# Fitting a nanobody to a charged face of arsenate reductase

A protein surface crowded with charges is an awkward place to bind. Acidic and basic side chains are comfortable in water, and a binder that covers them has to replace that water with suitable partners. This site, on arsenate reductase from Pseudomonadota, mixes both kinds of charge with nonpolar side chains, and the binder is a 126-residue nanobody. Every structure and outcome here comes from computational prediction rather than measurement.

Target sequence: MSYTILHNPNCSTSRKGLDLLKEAGVEPEVRKYMNATERLSVEELKDIAKMMGGVSPRAFMRAKDAPAAGIDADSSDEAIFEAMAENPKLIQRPIGIKGKKAVLGRPPEDLLKLV

Starting nanobody: QVQLQESGGGLVQAGGSLRLSCAASGSTDNILGEGWYRQAPGKEREFVAGIYWDDSTYYADSVKGRFTISRDNAKNTVYLQMNSLKPEDTAVYYCAVRLLSDYYFGSSLRLIEAYWGQGTQVTVSS

A model of the two together, with the target as the first chain:
Amino acid sequence: MSYTILHNPNCSTSRKGLDLLKEAGVEPEVRKYMNATERLSVEELKDIAKMMGGVSPRAFMRAKDAPAAGIDADSSDEAIFEAMAENPKLIQRPIGIKGKKAVLGRPPEDLLKLV
Amino acid sequence: QVQLQESGGGLVQAGGSLRLSCAASGSTDNILGEGWYRQAPGKEREFVAGIYWDDSTYYADSVKGRFTISRDNAKNTVYLQMNSLKPEDTAVYYCAVRLLSDYYFGSSLRLIEAYWGQGTQVTVSS
Repeated sequence: MSYTILHNPNCSTSRKGLDLLKEAGVEPEVRKYMNATERLSVEELKDIAKMMGGVSPRAFMRAKDAPAAGIDADSSDEAIFEAMAENPKLIQRPIGIKGKKAVLGRPPEDLLKLV
Repeated sequence: QVQLQESGGGLVQAGGSLRLSCAASGSTDNILGEGWYRQAPGKEREFVAGIYWDDSTYYADSVKGRFTISRDNAKNTVYLQMNSLKPEDTAVYYCAVRLLSDYYFGSSLRLIEAYWGQGTQVTVSS
């Protein structure tokens, strides 16, 4: 399976992550999940959380965007997945995926753990 | 590429049990998980139960404690044991598999593809 990066071109950390993969000789498939035609579904987000090791969606949520998406400390995992699918800004980026493993690129060098 | 065949549906009285089966054939290499969904008349399809490649299981709240998903890897078959059935469980039950894919549809990368069975009717009478 090829490497996939969930990428936001307007995010400097996401751009740095993509550059690091290319410098390492990886040409990843790019999913621009902010685009309306490339949004992540609730089921894709749950699969990503599972591939990260069965984490809560809070592990890859942008905390600053949670209030605008209606998410607070009491919100369930299901509510957060639904909010991410409707409000892709809520998703922390970049995310690397290879095989059945996923990693949050924070710091962006963590993307190299799947190389 | 994956074909799914459900069986085990039927008519049962409230409080009864049924076991659904879903046999998979074709290319199964990159399966993330298998699952069951259901659709009642006039309602949207809803998730029921799932099992991941590492055998971990997960359930909708409405079926927790009553339904059990399991898998027989030798037979490429997933089961849904449904106990303590209620009239509100009446629906067409679909099995589905989700596979990792780097397949494009136009310019859009599809990370995960889903393949669906044709469904099996479950009817729970009061």

Residues are numbered sequentially along each chain, not by an antibody scheme. At the start, the binder's CDR2 sits against the target helix bearing Asp47, Lys50 and Met51, with CDR1 alongside. CDR3 reaches from that helix to the target strand running from Glu29 to Arg31.

Each trial makes one or more replacements in the parent, the best design up to that point.

## CDR3 and the edge of CDR2

Trial 1. Carrying Y103R, the binder is predicted to interact with the target more strongly than the parent does. Neither the tyrosine nor the arginine makes a lasting contact, and the binder's Leu111 and Ile112 lose some packing, so the contacts don't explain the gain. Y103R is carried forward.

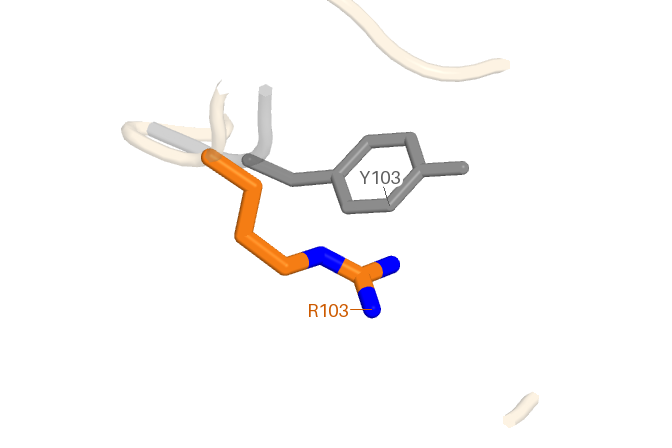
Y103R, with no target residue near enough to draw; close-ups show old side chains in gray, new ones in orange and target residues in blue. In every panel, a dashed line is a polar contact in that particular model; the text follows the consensus of the predictions, so the two can differ.

Trial 2. It would seem that D54L, S56N and R110Y together leave predicted affinity far lower. The parent's Asp54 forms a salt bridge with target Lys50, Ser56 hydrogen-bonds to the same lysine, and Arg110 grazes target Arg31. The variant cannot be placed reliably. Removing the lysine's acidic partner is a plausible cause, though no replacement is isolated.

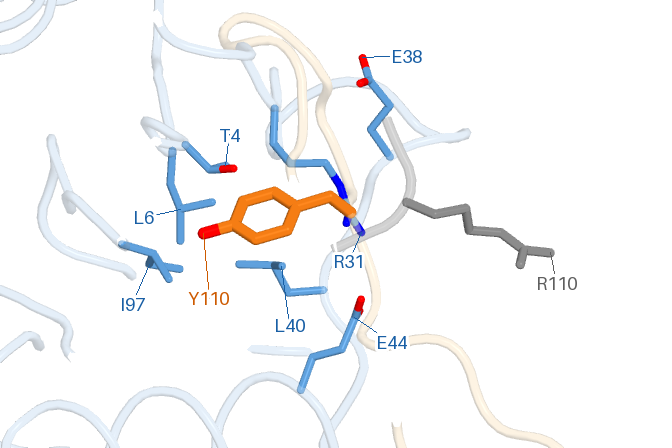
R110Y overlaid on the parent's pose, near target Arg31, Glu38 and Glu44.

Trial 3. For Y104F with F105S, the computed verdict is beneficial. Binder Tyr104 gives up hydrogen bonds to target Glu29 and the Val30 backbone, while position 105 has no stable contact before or after. Binder Arg103 now bonds to that backbone instead, which may offset the loss. Both replacements join the parent.

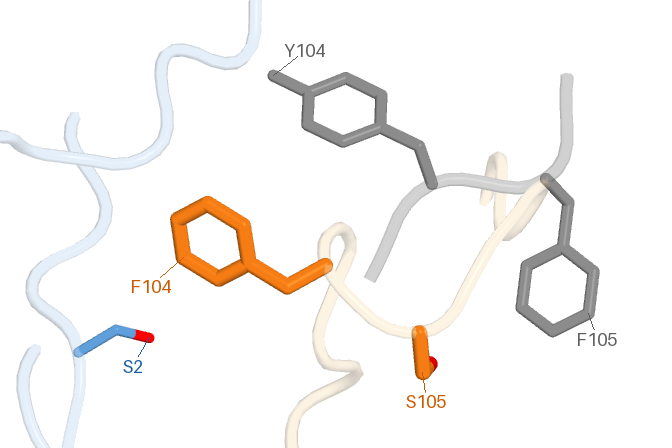
Y104F and F105S near target Ser2, with the old binder overlaid on the new pose.

Trial 4. The L109A variant's predicted engagement with the target likely remains steady. The leucine only brushes target Arg31, Thr37 and Glu38. Alanine rests against Glu38 and makes a backbone hydrogen bond to Arg31, while binder Arg103 loses its bond to target Val30. A large side chain seems unnecessary at 109, but the parent stays unchanged.

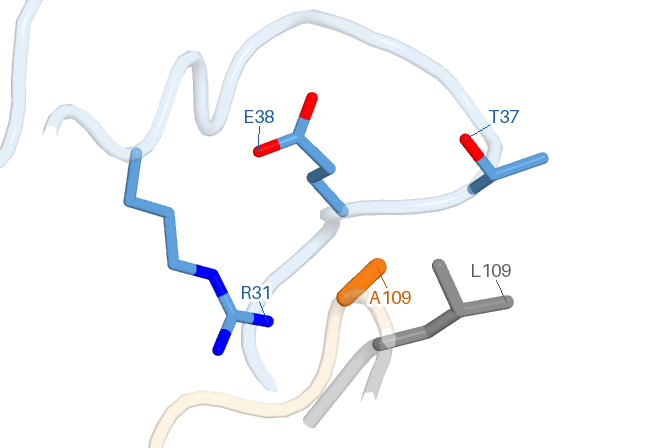
L109A beside target Arg31, Thr37 and Glu38.

## The target's strand and helix

Trial 5. With L109V and L111I, the modelled interaction is far weaker than the parent's. Binder Leu111 nestles among target Arg31, Leu40, Ile48 and Ile97, and its backbone bonds to Glu44. Isoleucine lies against target Thr4, Leu6 and Arg31 instead, while Val109 meets Glu29 and Val30. Isoleucine branches closer to the backbone and may fit the pocket poorly, though the effects of the pair cannot be separated here.

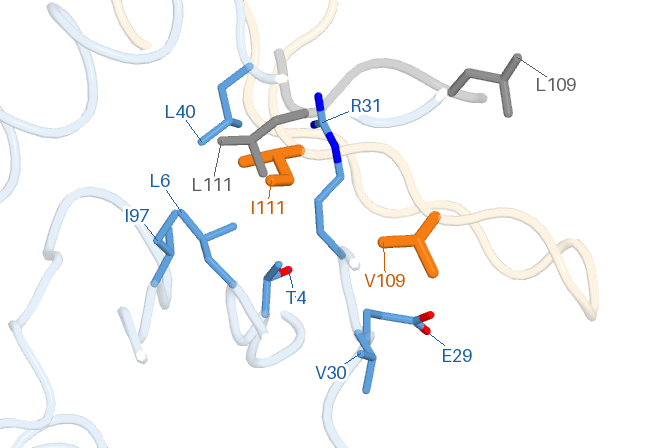
L111I and L109V among target Thr4, Leu6, Arg31, Leu40 and Ile97.

Trial 6. Y52R appears to leave predicted affinity much lower. Binder Tyr52 hydrogen-bonds to target Asp47 and lies against Lys50; with arginine, no dependable binding arrangement emerges. Arginine could in principle pair with the aspartate, but it removes the ring and puts positive charge beside the lysine, which probably costs more.

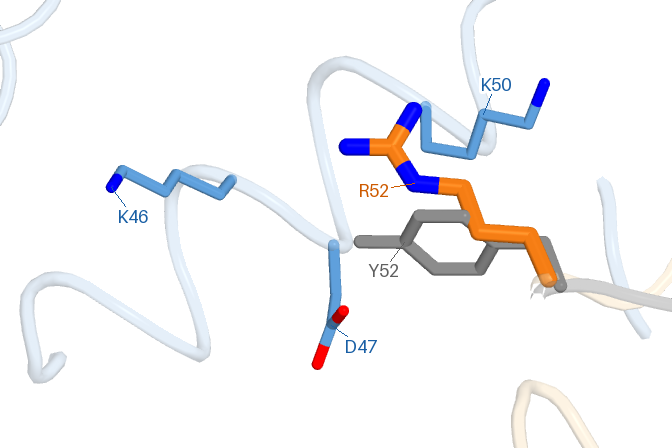
Y52R overlaid on the parent's pose, beside target Lys46, Asp47 and Lys50.

Trial 7. For I31P, S56D and L109V, the computed verdict is strongly beneficial. Binder Asp56 turns serine's hydrogen bond to target Lys50 into a salt bridge, alongside that of Asp54. Val109 trades leucine's glancing contacts for a backbone bond to target Arg31. Pro31 skims target Lys100 as isoleucine did, and neighboring Asn30 gains a hydrogen bond to it.

The added acid is an appealing explanation, but credit belongs to the set, and all three are carried forward. Valine is evidently acceptable at 109, which points suspicion in trial 5 toward L111I.

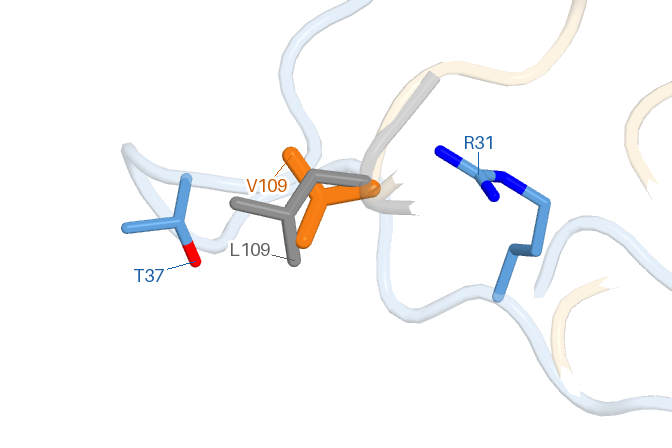
L109V beside target Arg31 and Thr37.

## CDR3 around position 111

Trial 8. With R110G, L111R and I112D, predicted engagement likely fades. In the parent, Arg110 bonds through its backbone to target Arg31 and forms a salt bridge with Glu44, which Ile112 also contacts. Gly110 and Asp112 keep none of this. Arg111 leaves the nonpolar pocket, bonds to the target's Thr37 backbone and sits near the like charge of Arg31. The binder shifts, and any of these losses could contribute.

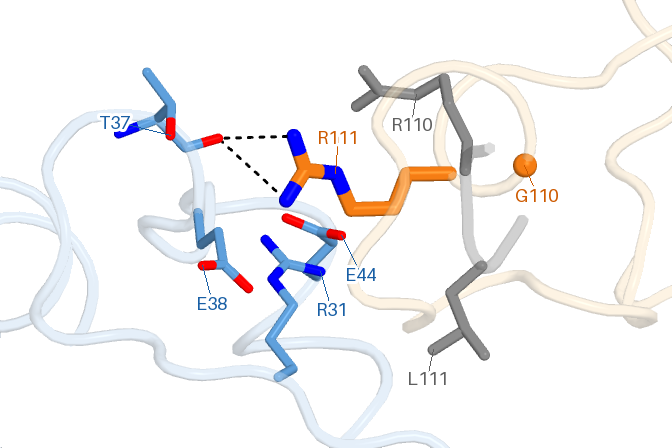
L111R and R110G near target Arg31, Thr37, Glu38 and Glu44, with the old binder overlaid on the new pose.

Trial 9. Carrying L111S, the binder forms a far weaker predicted interaction than the parent. Serine retains neither leucine's contacts with target Arg31, Leu40, Glu44, Ile48 and Ile97 nor its backbone bond. The binder moves, and its Trp53 and Leu100 lose hold of target Met51 and Ile97, respectively. This lone replacement suggests that Leu111 anchors the wider interface, with serine too small and polar to stand in.

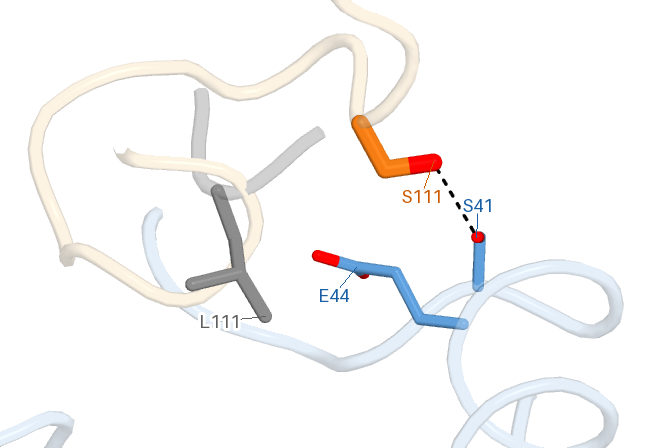
L111S near target Ser41 and Glu44, with the old binder overlaid on the new pose.

Trial 10. It would seem that R103S with L111G leaves modelled affinity far lower. The parent's Arg103 by now touches target Glu29, Val30 and Arg31 and forms a salt bridge with Glu38, whereas serine just grazes Arg31. Glycine at 111 leaves the pocket empty, and the binder shifts. Given trial 9, losing the leucine could be explanation enough.

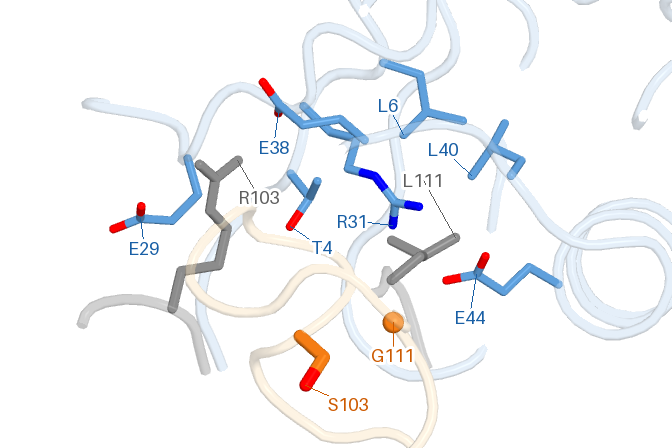
L111G and R103S, with target Glu29, Arg31, Glu38, Leu40 and Glu44.

Trial 11. The computed verdict on S101T, L111I and I112L is strongly detrimental. Binder position 101 loses a faint contact with target Glu29, and Leu112 touches Glu44 and Asp47 without the former backbone bond. Ile111 keeps target Glu44 and Ile97 but misses Arg31, Leu40 and Ile48. As in trial 5, shape seems to matter as well as hydrophobicity, although L111I again has company.

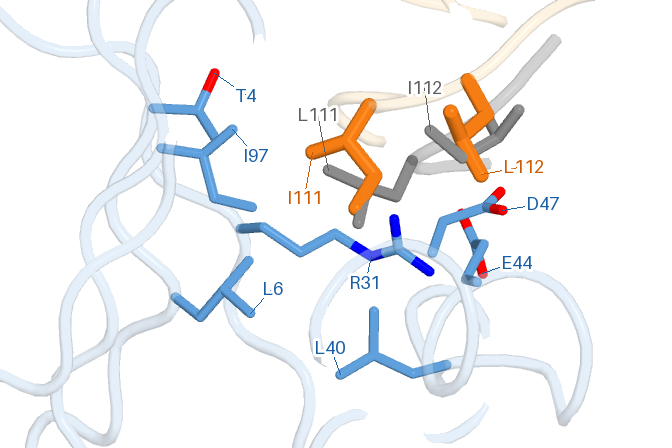
L111I and I112L among target Leu40, Glu44, Asp47 and Ile97.

Trial 12. With V109L and L111S, predicted engagement likely fades sharply. Neither new residue holds a contact, so the backbone bond from 109 to target Arg31 goes along with the pocket packing. The binder shifts much as with L111S alone, and restoring leucine at 109 offers no rescue.

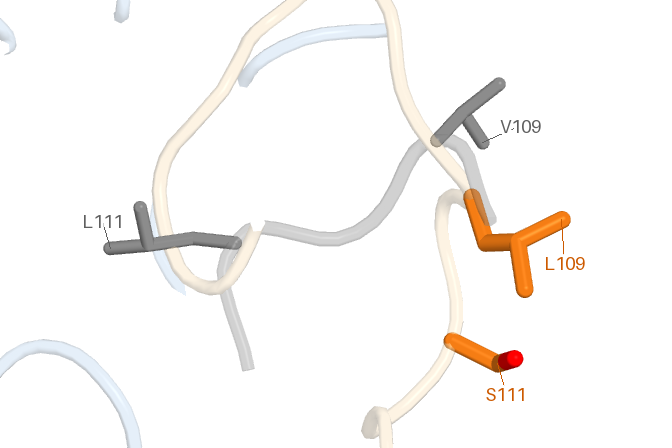
L111S and V109L, with the old binder overlaid on the new pose and no target residue near enough to draw.

Trial 13. Carrying L32F, V109S and L111K, the binder is expected to interact far more weakly than the parent. Phe32 meets target Asp47 and Met51 just as leucine does, but Ser109 and Lys111 lose their predecessors' contacts and the binder moves. Lysine has a long carbon chain, yet its charged tip is probably unwelcome among the pocket's nonpolar residues.

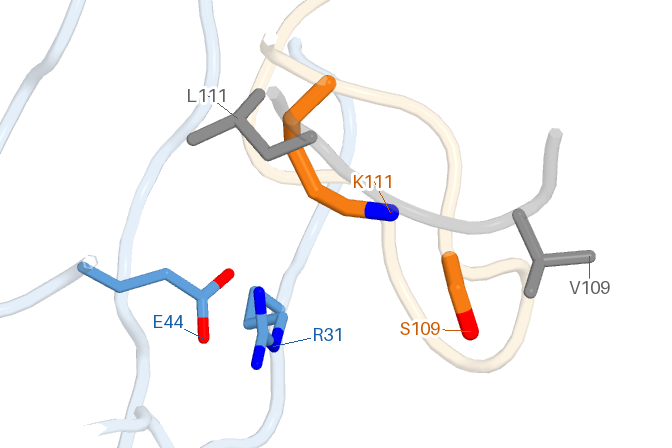
L111K and V109S near target Arg31 and Glu44, with the old binder overlaid on the new pose.

## Across the three loops

Trial 14. L32Y, V109F and I112V appear to leave predicted affinity much lower. Binder Tyr32 adds a hydrogen bond to target Asp47, and Phe109 adds packing against Thr4 and Arg31, but Val112 loses Glu44. The binder shifts, and its Asn30, Tyr37 and Tyr52 lose contacts with target Lys100, Glu43 and Asp47, respectively. The new contacts seem to come at the expense of established ones.

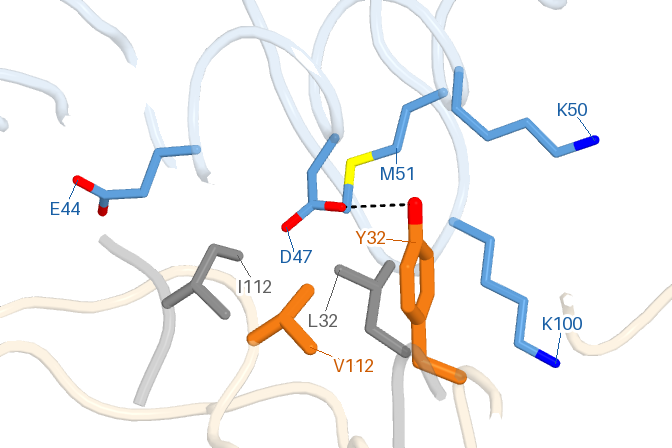
L32Y and I112V near target Glu44, Asp47 and Met51.

Trial 15. The computed verdict on R103E is inconsequential. Arginine's salt bridge to target Glu38 and its contacts from Glu29 to Arg31 disappear, and glutamate merely brushes target Met1. Binder Asp102 gains a hydrogen bond to target Ser2. Tolerance of a charge reversal suggests that Arg103's contacts contribute less than they appear to. The parent keeps its arginine.

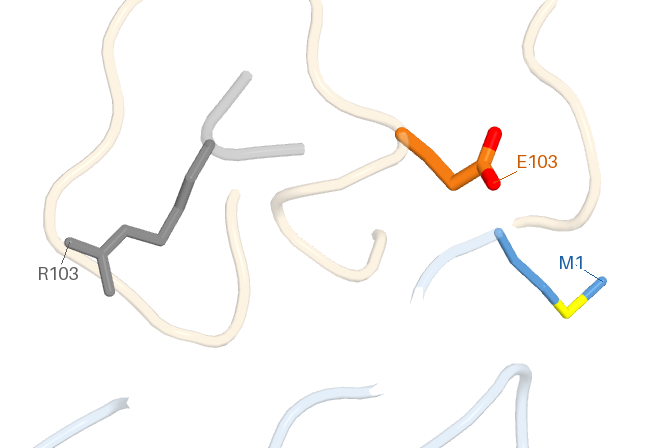
R103E near target Met1, with the old binder overlaid on the new pose.

Trial 16. With Y52E and W53D, predicted engagement likely falls steeply. The parent's Tyr52 holds target Asp47 and Lys50, while Trp53 covers Lys50, Met51 and Lys100. The variant finds no convincing placement. Acids might look suited to those lysines, but they probably cannot replace the rings' broad packing, and Glu52 would sit near target Asp47.

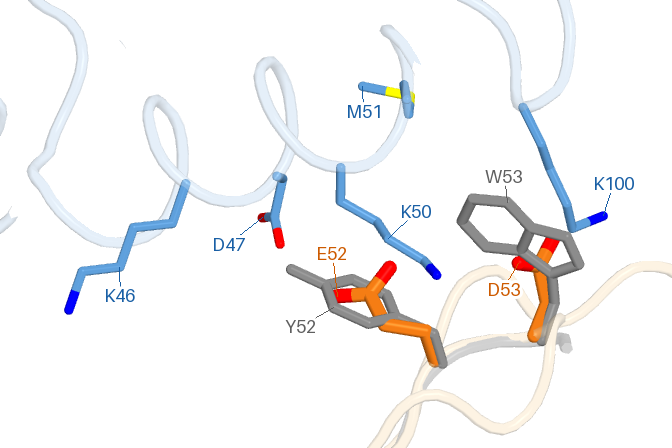
Y52E and W53D overlaid on the parent's pose, beside target Asp47, Lys50, Met51 and Lys100.

Trial 17. Carrying L32P and R110K, the binder has a far weaker predicted interaction than the parent. Leu32 normally rests against target Asp47 and Met51, and Arg110 links Arg31 and Glu44, but the variant's position is too uncertain to assign contacts. Proline may distort CDR1, or lysine may reproduce arginine's bonding poorly.

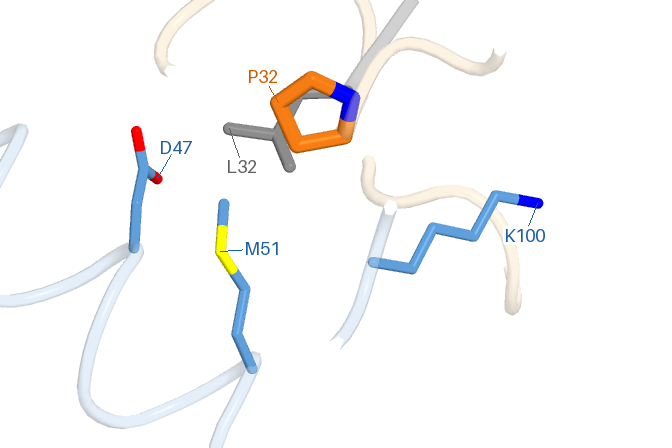
L32P beside target Asp47, Met51 and Lys100.

## What this target wants

The best design is the one from trial 7, carrying I31P, S56D, Y103R, Y104F, F105S and L109V. It is predicted to bind far better than the starting nanobody, with a confidently modelled interface.

Final nanobody: QVQLQESGGGLVQAGGSLRLSCAASGSTDNPLGEGWYRQAPGKEREFVAGIYWDDDTYYADSVKGRFTISRDNAKNTVYLQMNSLKPEDTAVYYCAVRLLSDRFSGSSVRLIEAYWGQGTQVTVSS

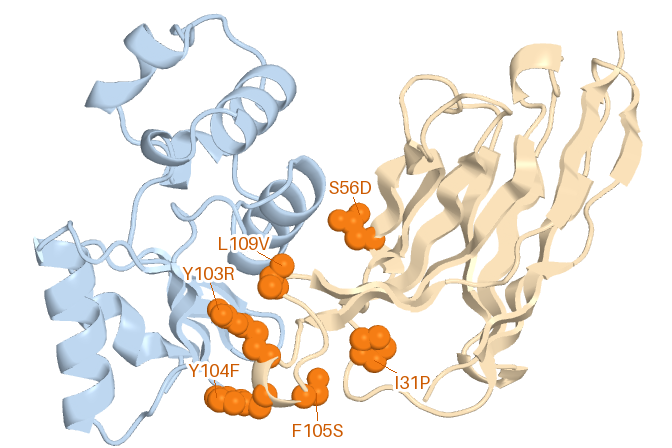
The final complex, with the target in pale blue, the binder in pale orange and side chains that differ from the start as orange spheres.

The predictions favor leucine at binder position 111, filling the pocket of target Leu40, Ile48 and Ile97. Every variant that replaces it fares worse, though only serine is tried alone. Around it, the favored design keeps backbone bonds from binder positions 109 to 112 to target Arg31 and Glu44, with Arg110 also pairing with Glu44.

Along the target helix, the predictions favor the binder's aromatic Tyr52 and Trp53, acids at 54 and 56 facing target Lys50, and nonpolar Leu32 against target Met51. Binder Arg98, never varied, pairs with target Glu43 and Asp47. There is more freedom at binder position 103, which accepts either charge, and at 109, where alanine and valine are both tolerated.

The predictions argue against small, polar or charged residues at 111, and probably against isoleucine too. They also discourage swapping the CDR2 rings for charged side chains, even where an opposite charge on the target lies close by.